Q: The target is the propeptide PepSY and peptidase M4 protein of Methylophaga lonarensis, possibly a single domain of it.

Target sequence: MAMPGTLALADIDHRAARELRLSGKILPLERIIEVVREVKTGIIIETELEFEKGRYIYEVEILDDDGLVWEIELDAATAEILKIELDD

Starting minibinder: MKKKELRRKLFKLLSRKEIKEIFDKLQRIAAKYIQPGVPASFLYSEDDSFIEKLKKDAEESNDEDFKAAVKEFEKLRKELLELIKKKQ

Predicted complex (target, then binder):
């Protein structure tokens, strides 16, 4: 079992994420959230930013009305949805 | 196992309208000023390590909007924690 322990922010902290946004390498999180809400109803309970194979990816966890959690991955530069899956 | 328990607790808390309203305000501040976001567990946990890091970053920042956002975020988080405690 991995020990995230603290449900801490992902690999990229808020200072680094702000710099990426201001330099145009990622979209504002508000824009990412708008796209997510178009495809999934619920309450966003976590967002994380990762760098993987040369691109930035937002991972968004949504708690739906039934109490299930969904994970959506988006390209952070374009808001393209890459994956939607139930996080059982 | 512990992850599912925390999610069930969060689901129950967010069914309370007053809690959901403050939670939504906190997430909007985070989305705009505290990218890549804040895990929901930090919003209802008494672990202050995340908020203390934000306050330190705000003290060192020249961004007045960020400084004000962190102050409001801390105020709302305290209100949320008090609401959670009162509904025992």

A: All structures and binding effects here are computed, not measured.

Q: Binder Gln35, in a loop, hydrogen-bonds to target His14 and Arg21 and lies against Pro28 and Leu29. Nearby Gly37 hardly reaches the target. What's the predicted binding outcome of Q35H/G37S?

A: A reduction, so the starting design remains the parent sequence. Ser37 bonds to the backbone of target Leu49, but His35 contacts only Ile12. Losing the glutamine's network may outweigh the new bond.

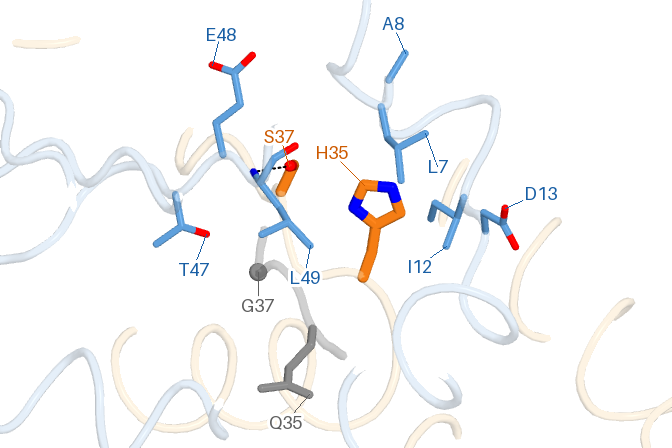
Q35H/G37S near target Ile12, Thr47 and Leu49, with old side chains gray, new ones orange and target residues blue. Each close-up shows one of several predicted models, with close polar atoms joined by dashes; the description keeps to bonds found in a majority of the models.

Q: Leu10, in the binder's first helix, touches target Ile45, and Ala31, in the second, touches Leu29. Is L10I/A31Y predicted to be favourable or unfavourable?

A: Neither; it looks neutral and is not kept. Tyr31 reaches target Ile33 as well as Leu29, while Ile10 only grazes Ile45 and binder Ala40 loses it. The hydrophobic gains and losses may cancel.

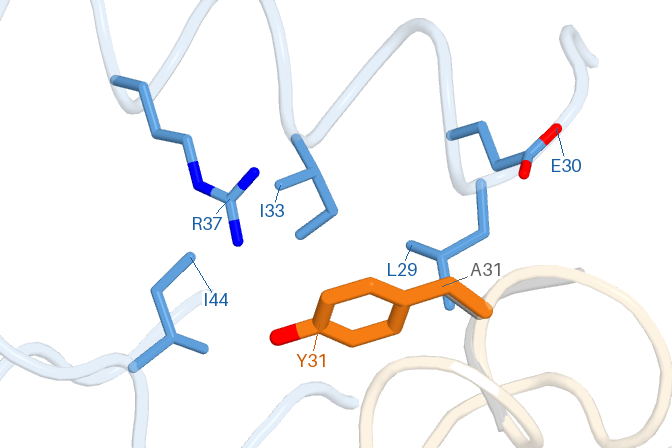
A31Y beside target Leu29, Glu30 and Ile33.

Q: Binder Lys3 and Glu60 form salt bridges with target Asp87 and Arg15, respectively. Does K3R/E60D raise, lower or preserve predicted binding?

A: It preserves it, and the parent sequence stays. Arg3 pairs with target Glu61 instead, and the shorter Asp60 finds no lasting partner. Neither original bridge seems essential.

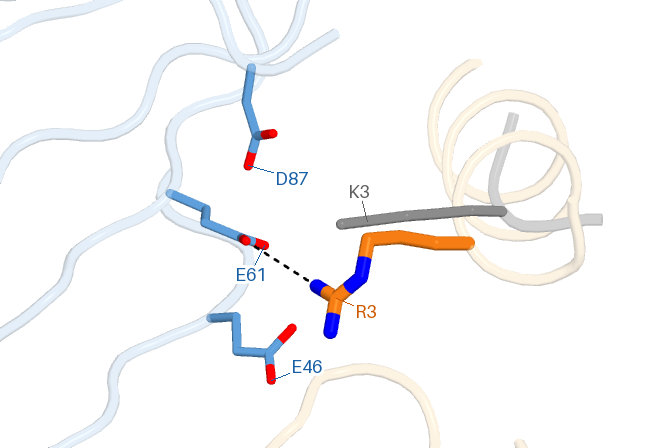
K3R with target Glu46, Glu61 and Asp87.

Q: In the binder's second helix, Lys20 rests on target Ile43, and Gln27 brushes Ile44 and Ile45. Is K20H/Q27I worth pursuing?

A: No, it is predicted to bind worse. His20 keeps Ile43, and Ile27 makes only glancing contact. Binder Phe23 shifts from Ile43 to Ile45, and the loop loses its grip on target Glu46 and Thr47. That rearrangement may be the cost, though neither change is isolated.

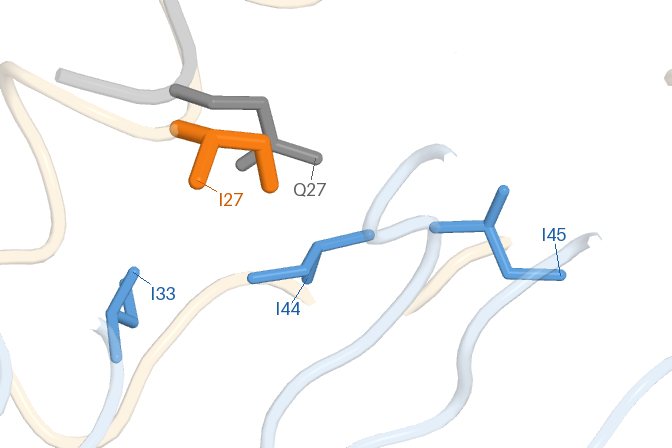
Q27I near target Ile33, Ile44 and Ile45.

Q: Binder Arg7 bridges to target Glu61 and Asp87 and touches Val69. Pro36, in the loop, contacts target Ile12, Asp13, Thr47 and Leu49. What's the computed outcome of R7Y/P36A?

A: An improvement, and this becomes the parent sequence. Tyr7 lies over target Ile45 and Val69 while hydrogen-bonding to Asp87. Ala36 meets Glu48, and the binder's backbone gains bonds to Arg18, Thr47 and Tyr58. An aromatic ring may suit that hydrophobic patch, and removing proline may let the loop resettle; either could be responsible.

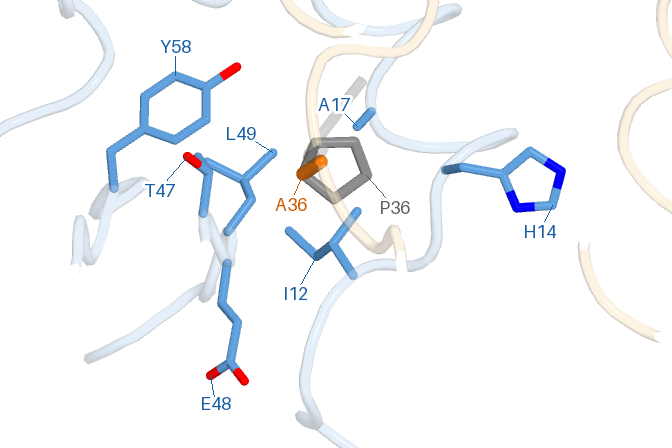
P36A near target Thr47, Glu48 and Leu49.

Q: Binder Lys4 forms a salt bridge with the target's terminal Asp88. Is K4R expected to be favourable or unfavourable?

A: Neither, so it is left out. Arg4 holds no steady contact, which suggests this peripheral bridge contributes little.

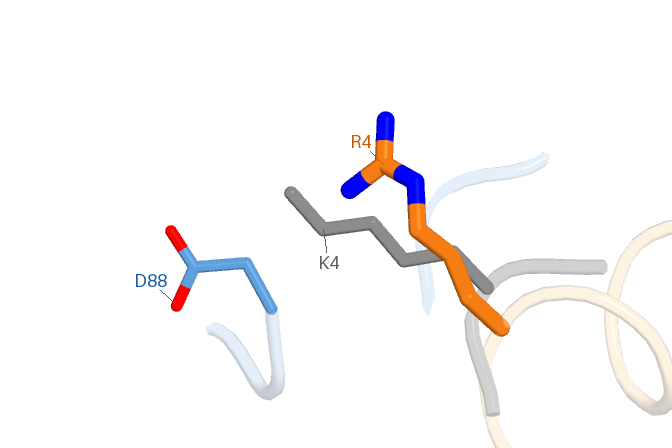
K4R beside target Asp88.

Q: Binder Tyr7 contacts target Ile45, Val69 and Asp87, while Ile34, ending the second helix, skims His14, Ala17 and Arg18. Does Y7L/I34E raise, lower or preserve binding?

A: It lowers predicted binding sharply and is dropped. Glu34 gains a salt bridge to target Arg21, but binder Gln35 loses contact with Ala17 and Arg21, and Leu7 retains only Val69. The smaller side chain at 7, the disturbed loop or both could account for it.

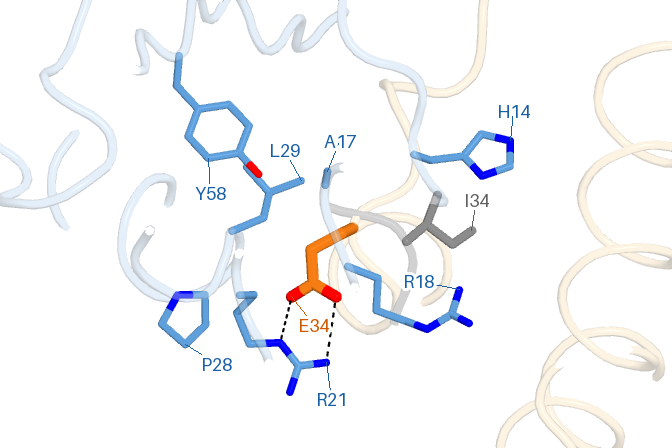
I34E among target His14, Ala17, Arg18 and Arg21.

Q: Binder Lys4 pairs with target Asp88, and Leu10 touches Ile45. Is K4E/L10S worth pursuing?

A: Not for binding; the prediction is about unchanged. Glu4 and Ser10 both sit largely clear of the target. Tolerating a charge reversal and the loss of a hydrophobic side chain suggests neither position carries much.

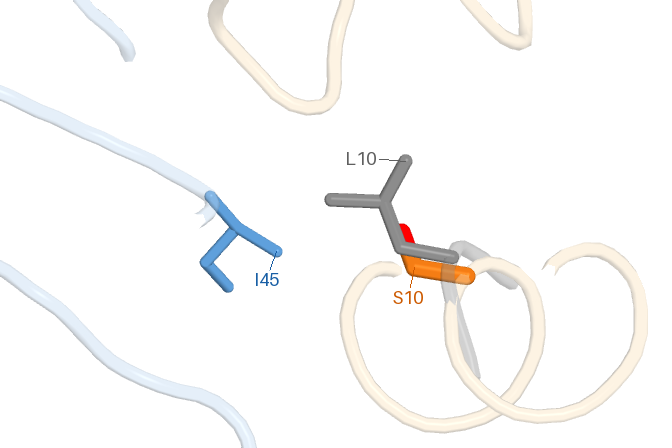
L10S near target Ile45.

Q: In the current parent sequence, Gln27 hydrogen-bonds to the backbone of target Ile44. What's the predicted outcome of Q27I alone?

A: An improvement, and it is carried forward. Ile27 nestles against Ile44, plausibly a better match for this isoleucine-rich strand, and binder Ile34 and Gln35 gain contacts with target His14 and Arg18. The earlier design containing Q27I had both K20H and a different parent sequence, so either might explain the contrast.

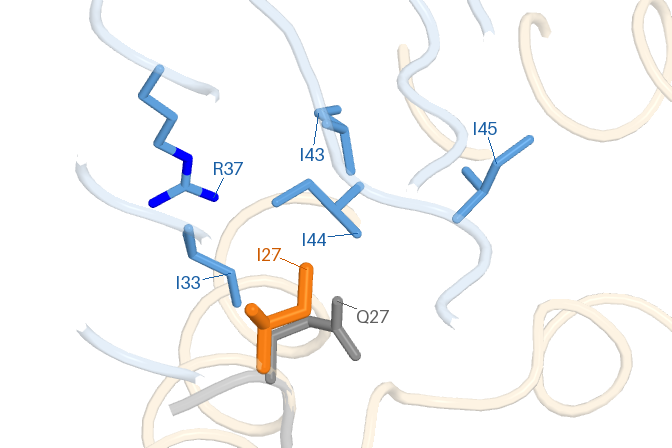
Q27I with target Ile33, Ile43, Ile44 and Ile45.

Q: Binder Ala31 sits against target Leu29 and Glu30, and Ile34 against His14. Is A31Q/I34F favourable or unfavourable?

A: Strongly unfavourable in the prediction, and not kept. Gln31 touches Leu29 and Ile33, while Phe34 scarcely meets His14. Weaker packing at 34 or a polar amide among hydrophobic residues might be the cause. Size at 31 is a doubtful explanation, since tyrosine was tolerated earlier.

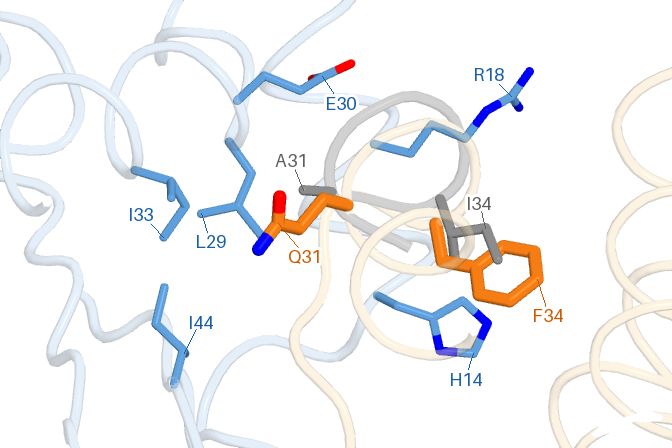
A31Q/I34F near target His14, Leu29, Glu30 and Ile33.

Q: Binder Tyr7 covers target Ile45 and Val69 and bonds to Asp87; Ala31 touches Leu29 and Glu30. Does Y7F/A31D raise, lower or preserve modelled binding?

A: It lowers it greatly, so the parent sequence stands. Phe7 keeps the hydrophobic contacts but has no hydroxyl for Asp87. Asp31 touches only Leu29 and brings a negative charge near target Glu30. Either could hurt.

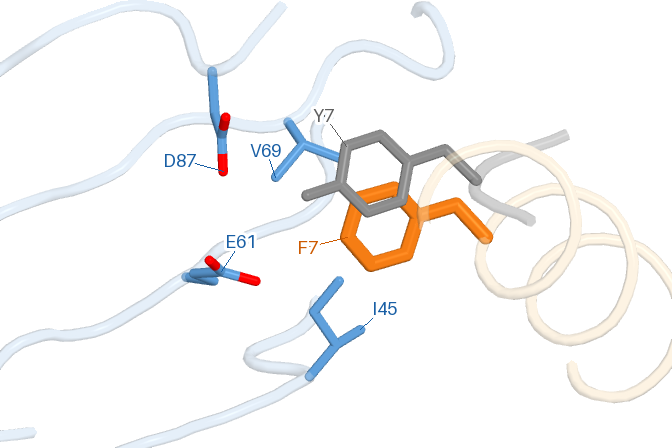
Y7F with target Ile45, Val69 and Asp87.

Q: Binder Gln35 now sits among target Ala17, Arg18, Arg21, Pro28 and Leu29, hydrogen-bonding to Tyr58 and the backbone of Leu27 and Leu29. Is Q35E worth pursuing?

A: No, it is predicted to bind far worse. Glu35 forms salt bridges with Arg18 and Arg21 but loses the bonds to the target's backbone. Glutamine's amide can both donate and accept hydrogen bonds, whereas a carboxylate only accepts. The pocket seems to need that amide more than a complementary charge.

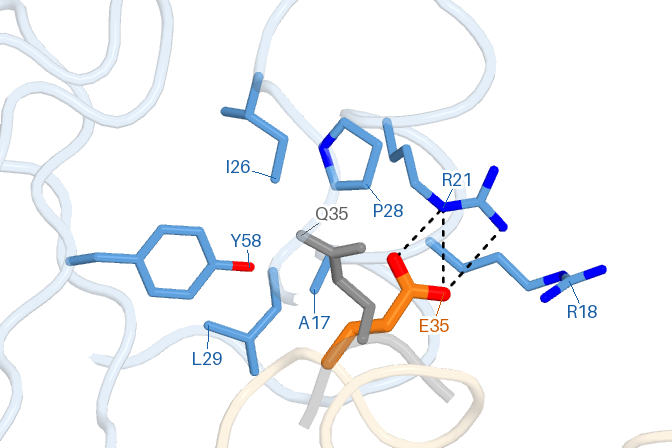
Q35E among target Arg18, Arg21, Pro28, Leu29 and Tyr58.

Q: Asp63, in a later binder loop, forms a salt bridge with target Arg18. What's the predicted outcome of D63N?

A: No meaningful shift, and it is not adopted. Asn63 only brushes Arg18, while binder Lys53 gains a bridge to target Asp13. The lost pair may be minor or compensated.

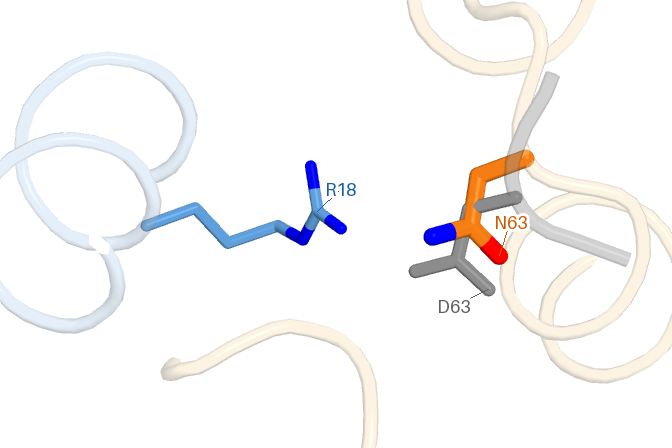
D63N beside target Arg18.

Q: Binder Leu14, in the first helix, touches target Ile43, and Ala31 touches Leu29 and Glu30. Is L14R/A31G computed to be favourable or unfavourable?

A: Very unfavourable, so it is discarded. Arg14 bonds to the backbone of target Asp65, Gly31 makes only a backbone bond to Glu30, and binder Lys3 and Tyr7 both lose Asp87. Each change gives up hydrophobic contact, and glycine can weaken a helix, so both are suspects.

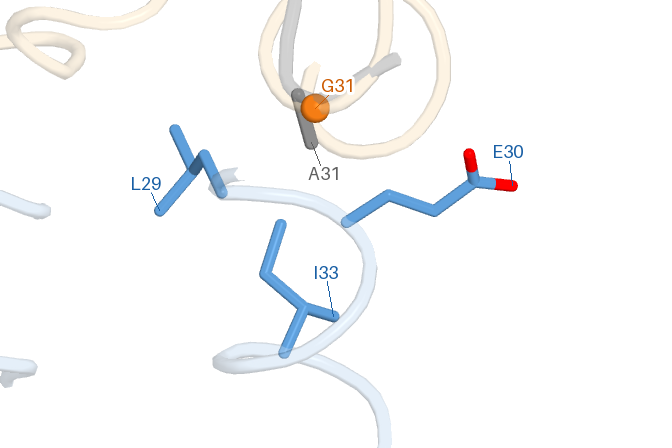
A31G near target Leu29, Glu30 and Ile33.

Q: Binder Tyr33, in the second helix, just reaches target Arg18, and Lys53, in the fourth, just reaches His14. Does Y33F/K53E raise, lower or preserve predicted binding?

A: It lowers it substantially and is set aside. Both new residues remain marginal, so their own contacts don't explain the drop. The effect may be indirect, as binder Ile34 loses target His14 and Gln35 loses Leu29.

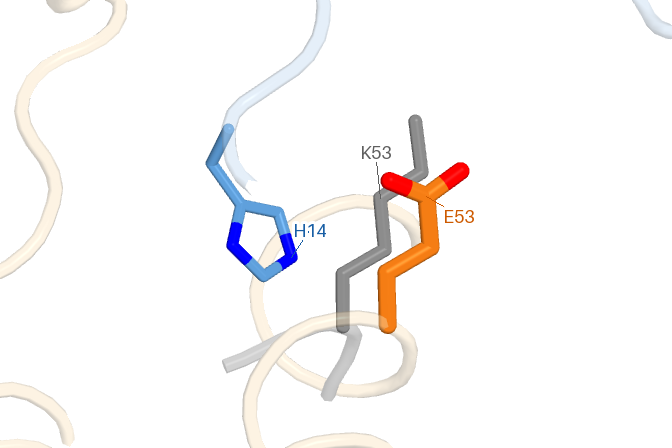
K53E near target His14.

Q: Binder Phe23, in the second helix, rests on target Ile43, and Phe66, in the fifth, on Arg18. Is F23W/F66Y worth pursuing?

A: Yes, it is predicted to bind better and becomes the parent sequence. Trp23 hydrogen-bonds to the backbone of target Ile44, Tyr66 stays against Arg18, and binder Gln35 adds Ile26. Tryptophan's ring NH offers a donor that phenylalanine lacks, which may help, though the two changes are not separated.

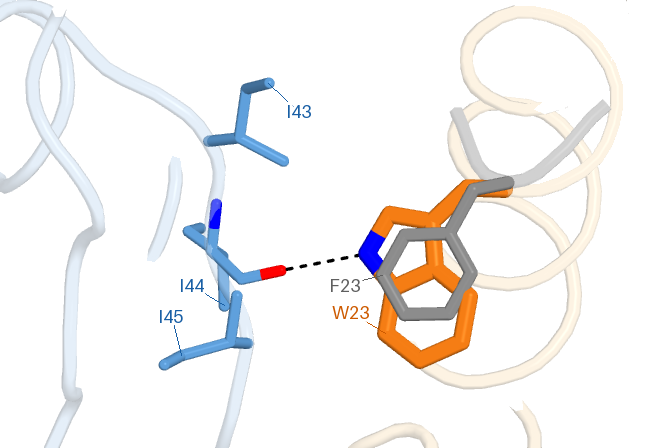
F23W with target Ile43, Ile44 and Ile45.

Q: Which design is best overall?

A: That one, carrying R7Y/F23W/Q27I/P36A/F66Y. It has a confidently modelled interface and is predicted to bind far better than the start.

Final sequence: MKKKELYRKLFKLLSRKEIKEIWDKLIRIAAKYIQAGVPASFLYSEDDSFIEKLKKDAEESNDEDYKAAVKEFEKLRKELLELIKKKQ

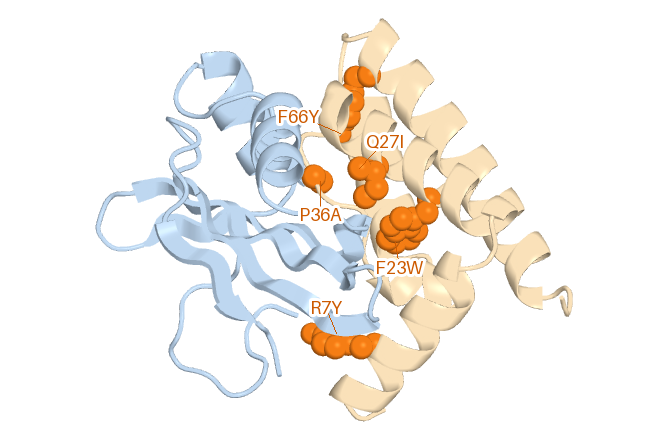
The final complex, with the target pale blue, the binder pale orange and side chains that differ from the start as orange spheres.

Q: What does this target want from a binder?

A: The predictions most clearly favor glutamine at binder position 35, bonding to target Arg21, Tyr58 and the backbone of Leu27 and Leu29, and isoleucine at 27 against Ile44. From paired changes, they also favor tyrosine at 7, spanning Ile45, Val69 and Asp87, tryptophan at 23 for the Ile44 backbone, alanine at 36 and tyrosine at 66 against Arg18.

They support keeping the binder's nonpolar Leu14, Ala31 and Ile34 against target Ile43, Leu29 and His14, along with Tyr33 and Lys53, though none is changed alone. Binder Phe11 contacts target Leu63 and the adjoining loop but is never varied. Binder positions 3, 4, 10, 60 and 63 look tolerant.

The predictions argue against glutamate at 35 and, less directly, against losing the tyrosine at 7, putting a charge at 14 or 34, or using glutamine, aspartate or glycine at 31. Overall, they favor hydrophobic contact and well-placed hydrogen bonds over extra salt bridges.